How can a small helical protein hold a surface where oily side chains lie among charged and polar ones? It has to cover the hydrocarbon closely without leaving polar groups cut off from both water and a partner. Here the surface belongs to a BLUF domain protein from Cellulophaga, and the binder is a 63-residue minibinder that meets it with two helices. All structures and binding outcomes are predictions about the interface, untested by experiment.

Target sequence: MFELTYKSVAASGISNADILAIRETAISVNKTNDITGCLVFYKNQFIQILEGDEEIVQKVFSKIVEDSRHLNVQVLYEGEKDQRFFPDWNMAFTDISVSLGEDAEVKSYANNLLLLSEFIEKPTTTLKMFWRGINKLIINPTSL

Starting binder: SEKERLIRRLERNMKIFEKYINKFKRKKKRTKNPHKKQIFDFLAKLYGNEYKKAKERLKKLLQ

Co-folded model of the target and the binder:
């Protein structure tokens, strides 16, 4: 099993319709390719973890790099692992601002993901970078 | 022993996971916001998956 965590910046002028299209494409592609993961959108940034066969995950990731809706795509970490962390989701998706707004629930979401990671036996660096990326984006956002 | 310490750790972790499963199930029922319902359902399932993994590992250790 292979995993990859990346972040990116949404293209200038991206609409809510574009964000929903990204979600729909990810679900369809991931289902066809037996990929699971989680995609988070907040303050014009994407953070995503992908889980699946290495060759297939790398191919799907290369298409994300080529997608004009993603800018400044950066791999945070990648590697092998024994089990999927998101086995029930071809793509769990959260647009933080739409789903949680800008209140205490946003910070609670980030903190609960970090808390869960403390109790996972032998969490991978790729998974830790995913949780830490979300927490940093929510708690200490870089507006500039 | 190492085995006994691992068993106690798994049992403790399962109690913690169950606590958060129940917390997010309650939050899901209480909110009127359908987007928040989805997030609380997601979090409950994440903790639920970790609970199941710990339960299976504990079962193998007791064989």
């Amino acid at each position: 099993m292979f995993e990859l965590t990346y972040k990116s910046v949404a293209a200038s002028g991206i609409s809510n319709a574009d964000i929903l299209a990204i979600r729909e494409t990810a679900i369809s592609v991931n289902k066809t390719n037996d990929i699971t993961g989680c995609l988070v959108f907040y303050k014009n940034q994407f953070i995503q973890i992908l889980e699946g066969d290495e060759e297939i995950v790398q191919k799907v990731f290369s298409k994300i790099v080529e997608d004009s809706r993603h800018l400044n795509v950066q791999v945070l970490y990648e590697g092998e692992k024994d089990q999927r962390f998101f086995p029930d989701w071809n793509m769990a998706f959260t647009d933080i601002s739409v789903s949680l707004g800008e209140d205490a629930e946003v910070k609670s979401y980030a903190n609960n993901l970090l808390l869960l990671s403390e109790f996972i036996e032998k969490p991978t660096t790729t998974l830790k970078m995913f949780w830490r990326g979300i927490n940093k984006l929510i708690i200490n956002p870089t507006s500039l | 022993s190492e085995k006994e310490r691992l068993i106690r750790r798994l049992e403790r972790n399962m109690k913690i996971f169950e606590k958060y499963i129940n917390k997010f199930k309650r939050k899901k029922k209480r909110t009127k916001n359908p987007h928040k319902k989805q997030i609380f359902d997601f979090l409950a399932k994440l903790y639920g998956n970790e609970y199941k993994k710990a339960k299976e590992r504990l079962k193998k250790l007791l064989q």

Each trial changes the template, meaning the best binder so far.

Q: What does F17->M + I39->V do to the starting design?

A: The pair is predicted to boost binding and becomes the template. On helix 1, methionine takes over phenylalanine's contact with target F119. On helix 2, the smaller valine keeps target L100 and Y109 but gives up T94 and S99. Binder Y47 also gains contact with target F119 and a hydrogen bond to the backbone of target L116. The helices may settle better, though neither change can be credited alone.

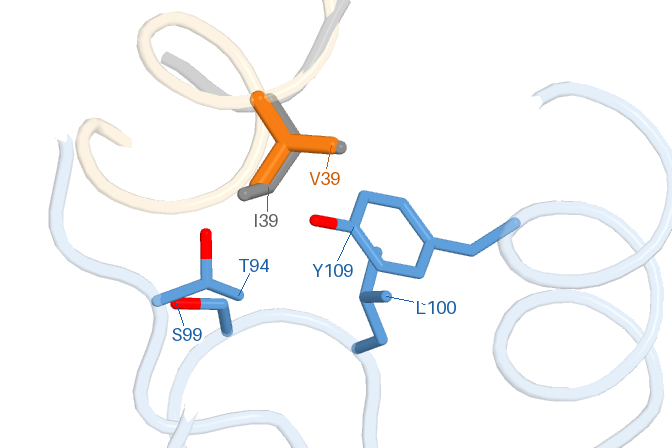
I39->V beside target T94, S99, L100 and Y109, with the old side chain gray, the new one orange and target residues blue. Here and below, any dashes link polar atoms that lie close in one sampled model; the description keeps to bonds found in a majority of the models.

Q: How does N49->R, on helix 2, fare?

A: It is predicted to diminish binding, so the template stays. Asparagine only grazes the target's P87 to W89 loop, whereas arginine hydrogen-bonds to the backbone of target F85. Elsewhere, binder F24 and K27 gain contact with target Y109 while binder V39 and L43 lose it. The lost packing may outweigh the gains.

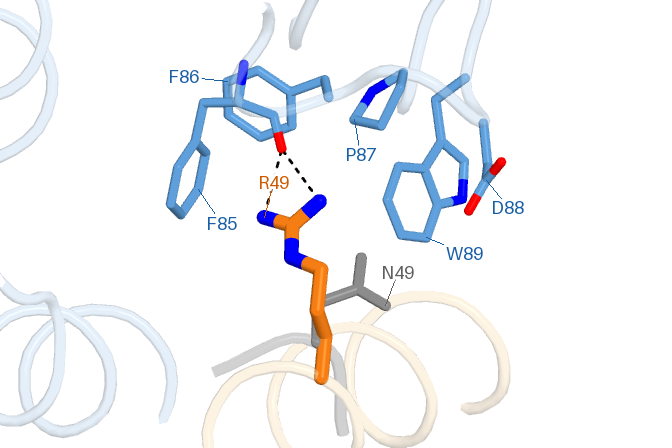
N49->R beside the target loop from F85 to W89.

Q: What happens when Y47->W enlarges a ring on helix 2?

A: This change is predicted to boost binding greatly and is carried forward. Tyrosine hydrogen-bonds to the target backbone at N112 and L116 and rests against those residues and F119. Tryptophan keeps that packing, extends it to target L115 and hydrogen-bonds to target N112. Its broad indole probably covers this oily patch more fully while still offering a polar NH. Binder F40 also comes to rest on target Y109.

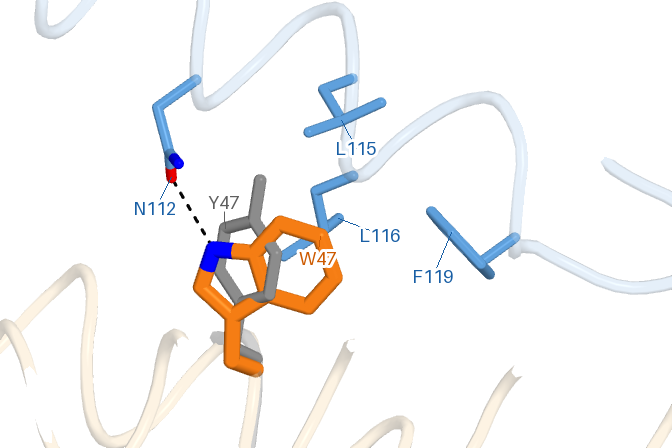
Y47->W among target N112, L115, L116 and F119.

Q: What about a tyrosine on each helix, F24->Y + H35->Y?

A: Together they are predicted to diminish binding sharply and are dropped. Binder Y24 gains a hydrogen bond to target N112 but leaves target Y109, and binder Y35 touches target V98 as well as S99. The salt bridge to target E105 passes from binder K36 to K27, while binder Q38 loses target R23 and binder F40 loses target Y109. This trial alone cannot apportion the blame.

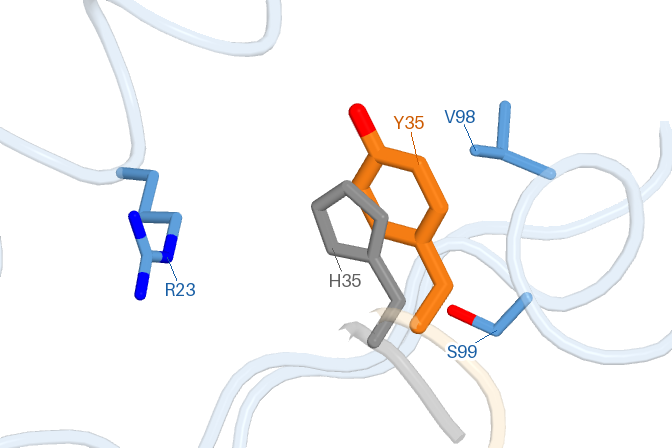
H35->Y near target R23, V98 and S99.

Q: And with a different pairing, H35->Y + R57->Q?

A: This is also predicted to diminish binding greatly, and the template stands. At opposite ends of its helix 2, H35 touches target S99 and binder R57 forms a salt bridge with target E121. Neutral glutamine cannot keep that charge pairing, which may contribute, but the variant has no reliable placement from which to read contacts.

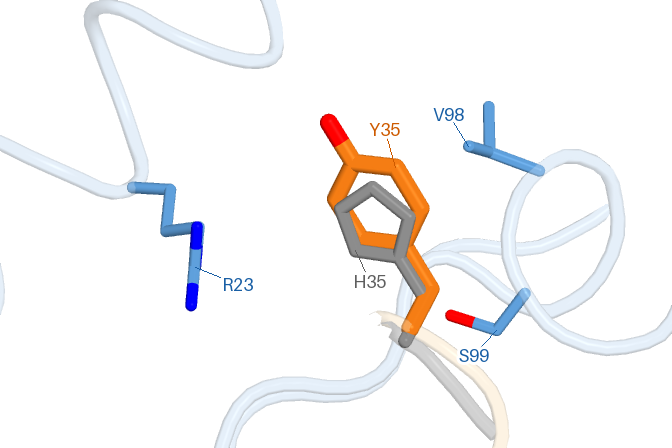
H35->Y shown with target R23, V98 and S99.

Q: Where does Q38->Y + K45->M, both on helix 2, lead?

A: The pair is predicted to diminish binding substantially and is set aside. Position 38 trades its hydrogen bond with target R23 for one to the backbone of target F93. Methionine keeps lysine's contact with target W89 and adds D88. However, binder F40 and L43 lose target Y109 and L113 respectively, suggesting a poorer fit against the target helix.

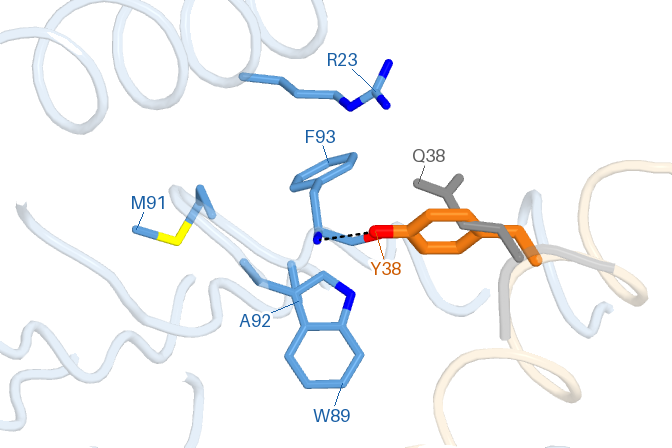
Q38->Y with target R23, W89, A92 and F93.

Q: What comes of K36->R + Q38->A, early in helix 2?

A: These changes are predicted to diminish binding and are not kept. Arginine preserves the salt bridge to target E105 and adds a hydrogen bond to the backbone of target S99. Alanine cannot replace glutamine's bond to target R23, and binder F40 and L43 lose the same packing as in the previous trial. Any of those losses could matter.

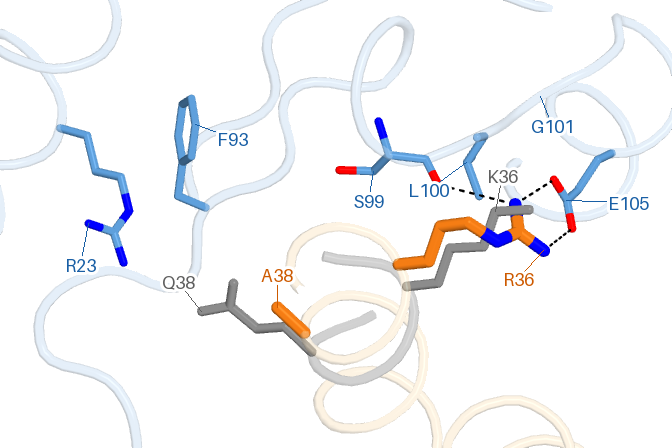
K36->R + Q38->A with target R23, S99 and E105.

Q: How does helix 2 take F40->L + L46->K?

A: The combination is predicted to diminish binding severely and is discarded. In the template, F40 meets target Y109, and binder L46 nestles among target F85, F86, W89 and L116. Burying a lysine's charge there would be costly. That is a plausible cause, but position 40 changes too, and the variant's binding geometry is uncertain.

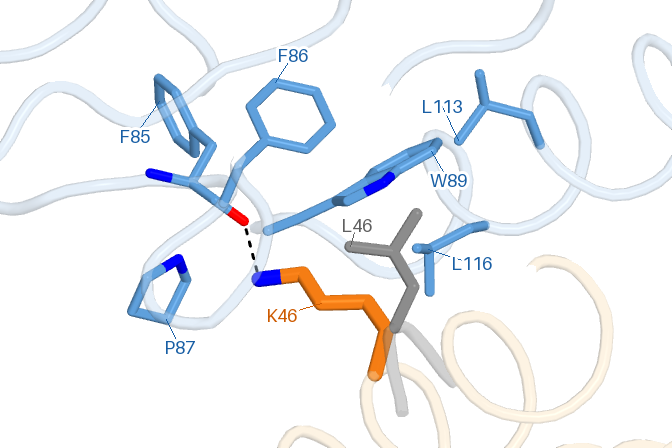
L46->K with target F85, F86, W89 and L116.

Q: What does A54->R do, farther along helix 2?

A: It is predicted to diminish binding, so alanine stays. Alanine has no lasting target contact, while arginine forms a salt bridge with target E121 and a hydrogen bond to the backbone of target F119. Yet binder Q38, F40 and L46 lose target R23, Y109 and F85 respectively. A new attachment at one end of a helix may unsettle the rest.

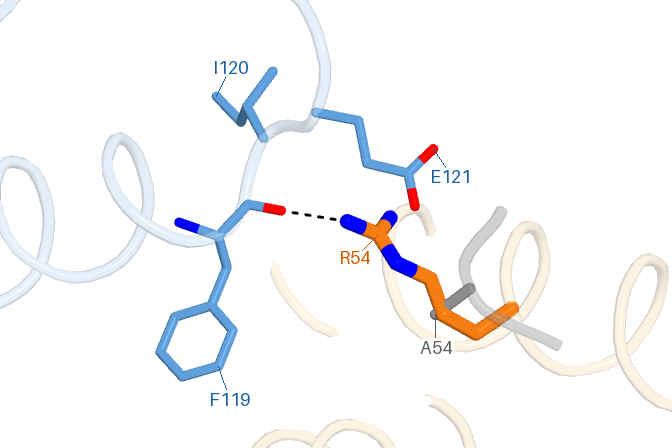
A54->R beside target F119, I120 and E121.

Q: What follows from K27->F + H35->D + L43->I?

A: The set is predicted to diminish binding greatly and is left behind. On helix 1, lysine brushes target Y109, and phenylalanine finds no stable partner. Aspartate still touches target S99. Isoleucine, which branches nearer the backbone than leucine, keeps target Y109 but loses L113. Binder Q38 and F40 also lose their partners, so the cost may be spread around.

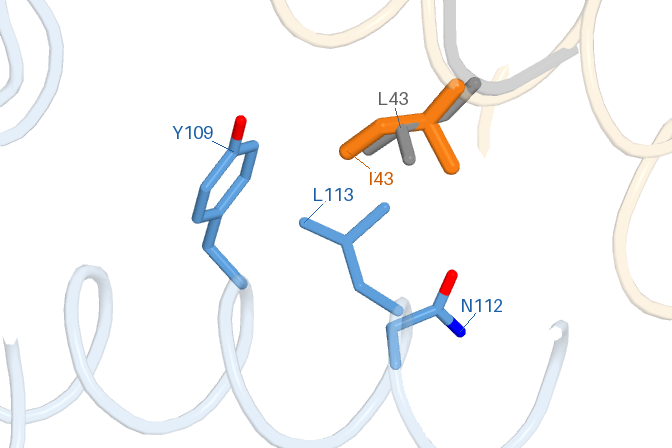
L43->I with target Y109, N112 and L113.

Q: What does F24->Y do by itself?

A: It is predicted to leave binding about the same, and the template is retained. Either ring lies against target Y109 and N112. Since the hydroxyl is tolerated, the earlier result for F24->Y + H35->Y points toward H35->Y, alone or in combination.

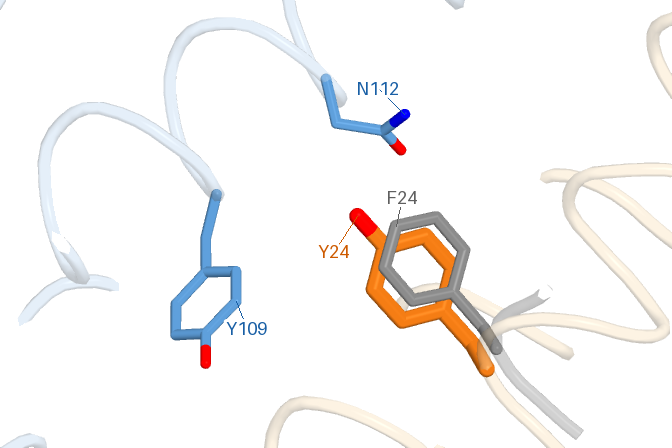
F24->Y beside target Y109 and N112.

Q: How about M17->W + K36->I + W47->Q?

A: These are predicted to diminish binding drastically, and none is kept. No trustworthy bound arrangement emerges. In the template, M17 touches target F119, binder K36 pairs with target E105, and binder W47 covers the target helix from N112 to F119. Removing both the charge and the indole at 47 probably hurts, though the effects cannot be separated.

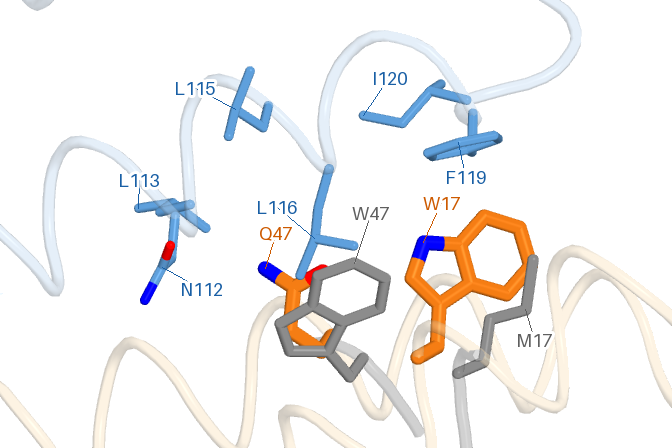
M17->W + W47->Q with target N112, L115, L116 and F119.

Q: What is the effect of N13->I + W47->Y + E50->Q?

A: The trio is predicted to diminish binding greatly and is dropped. In the template, N13 on helix 1 touches target F119, and binder E50 skims target F85, L116, F119 and I120. The variant cannot be placed with confidence. Undoing the tryptophan gain likely contributes, but earlier designs dock with tyrosine there, so the other changes may matter too.

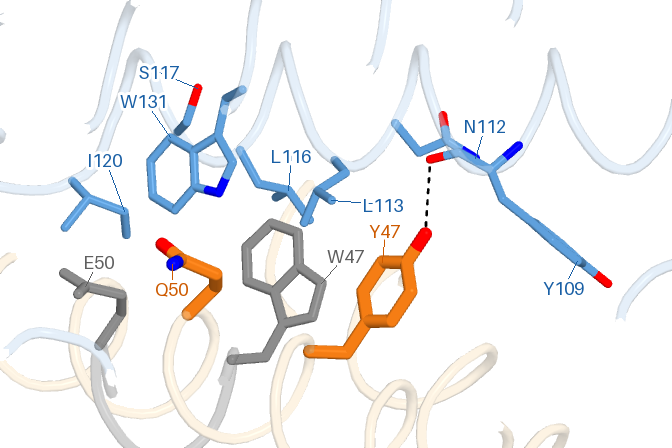
W47->Y + E50->Q with target N112, L116 and I120.

Q: Where does M17->F + Y20->W + F40->H take the design?

A: It is predicted to boost binding and becomes the template. The restored F17 keeps contact with target F119. On helix 1, W20 reaches target N112 as well as the L115 that tyrosine touches. Histidine retains packing against target Y109 and adds a hydrogen bond, a natural match for a ring bearing a hydroxyl. Binder H35 also gains a hydrogen bond to target R23. Wider coverage and polar pairing may both help.

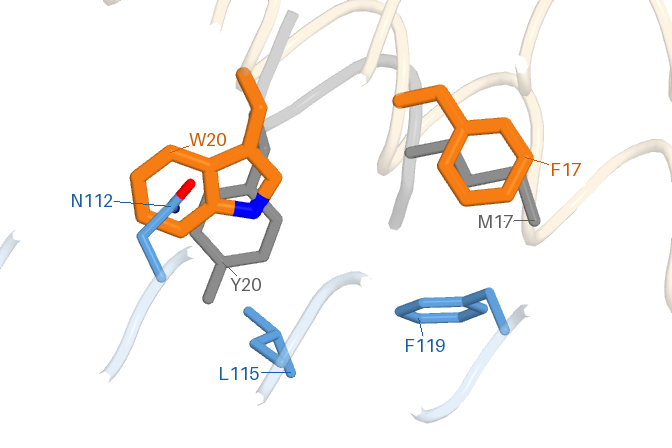
M17->F + Y20->W with target N112, L115 and F119.

Q: What happens with H35->N?

A: Predicted binding is essentially unchanged, and histidine stays. It lies against target R23 and hydrogen-bonds to it, whereas asparagine makes only glancing contact with target R23 and I96. That hydrogen bond therefore seems to add little.

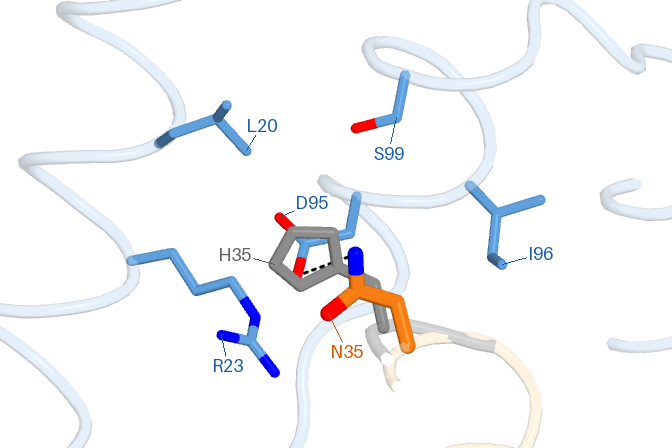
H35->N near target R23, I96 and S99.

Q: How does Q38->K + R57->Q turn out?

A: The pair is predicted to diminish binding steeply and is not adopted. Lysine would put a positive charge near target R23, which binder Q38 hydrogen-bonds to, and glutamine at 57 would give up the salt bridge to target E121. Poorer charge matching is a reasonable inference, although there is no dependable structure to confirm it.

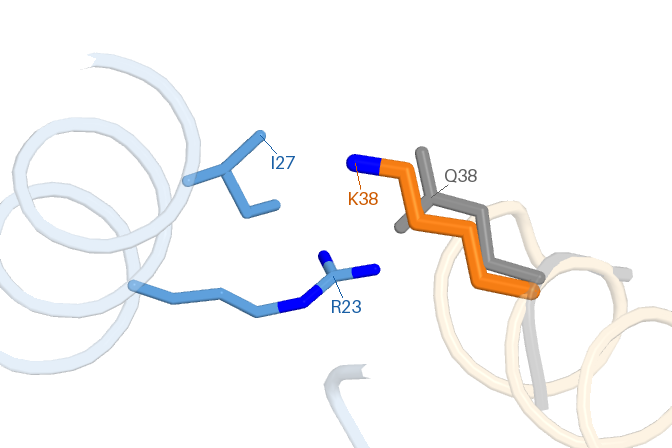
Q38->K, laid onto the template's pose, with target R23 and I27.

Q: What does N13->M + N49->R + A54->R do?

A: It is predicted to leave binding roughly level, so the template stands. Methionine keeps contact with target F119, binder R49 keeps asparagine's bond to the backbone of target F85, and binder R54 adds one to the backbone of target F119. Meanwhile binder I16 loses target F119, and binder L46 loses target F85 and F86. Each arginine is unfavorable alone on an earlier template, and the contacts do not explain the tolerance here.

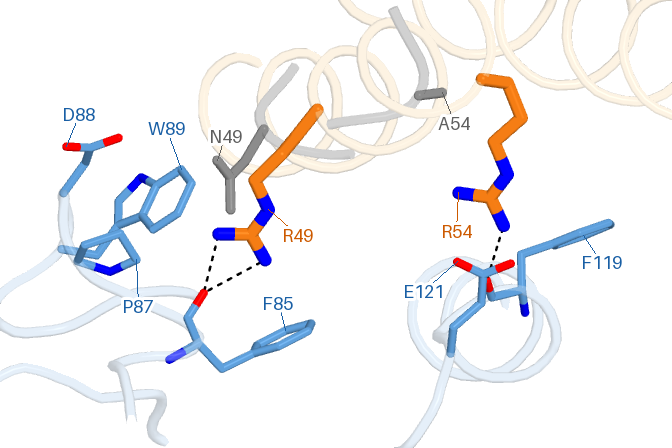
N49->R + A54->R with target F85, W89, F119 and E121.

The best design overall carries Y20->W + I39->V + F40->H + Y47->W, which together are predicted to boost binding greatly over the start, with a confidently modelled interface.

Final binder: SEKERLIRRLERNMKIFEKWINKFKRKKKRTKNPHKKQVHDFLAKLWGNEYKKAKERLKKLLQ

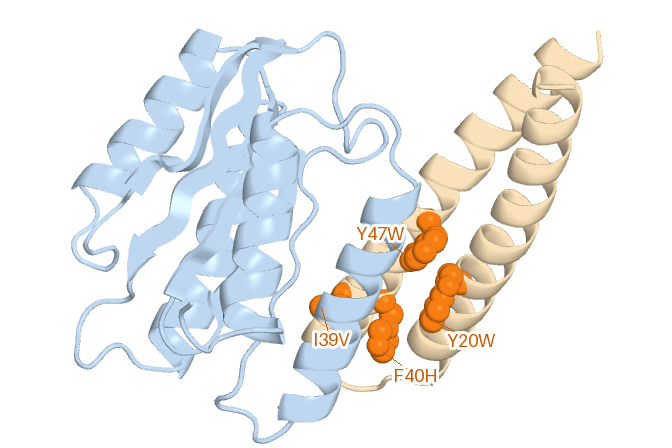
The final complex, with the target pale blue, the binder pale orange and side chains that differ from the start as orange spheres.

The predictions favor broad aromatic coverage of the target helix bearing N112, L115, L116 and F119. Tryptophan at binder position 47 has the clearest support, with binder I16, F17, W20 and F24 covering the same helix, and tyrosine tolerated at 24. Against target Y109, the favored binder sets compact V39, L43 and a hydrogen-bonding ring at H40, though V39 and H40, like W20, arrive only alongside other changes. Hydrophobic binder residues F42 and L46 meet the patch around target F86.

Around this core, the predictions favor keeping binder K36 and R57 positive opposite target E105 and E121, and binder Q38 neutral and polar beside target R23, again on evidence from combined changes. Binder position 35 accepts histidine or asparagine, while tyrosine there appears unfavorable. Also disfavored are a charge at binder position 46, a smaller side chain at 47, and changes that win a hydrogen bond at the edge while pulling helix 2 off target Y109.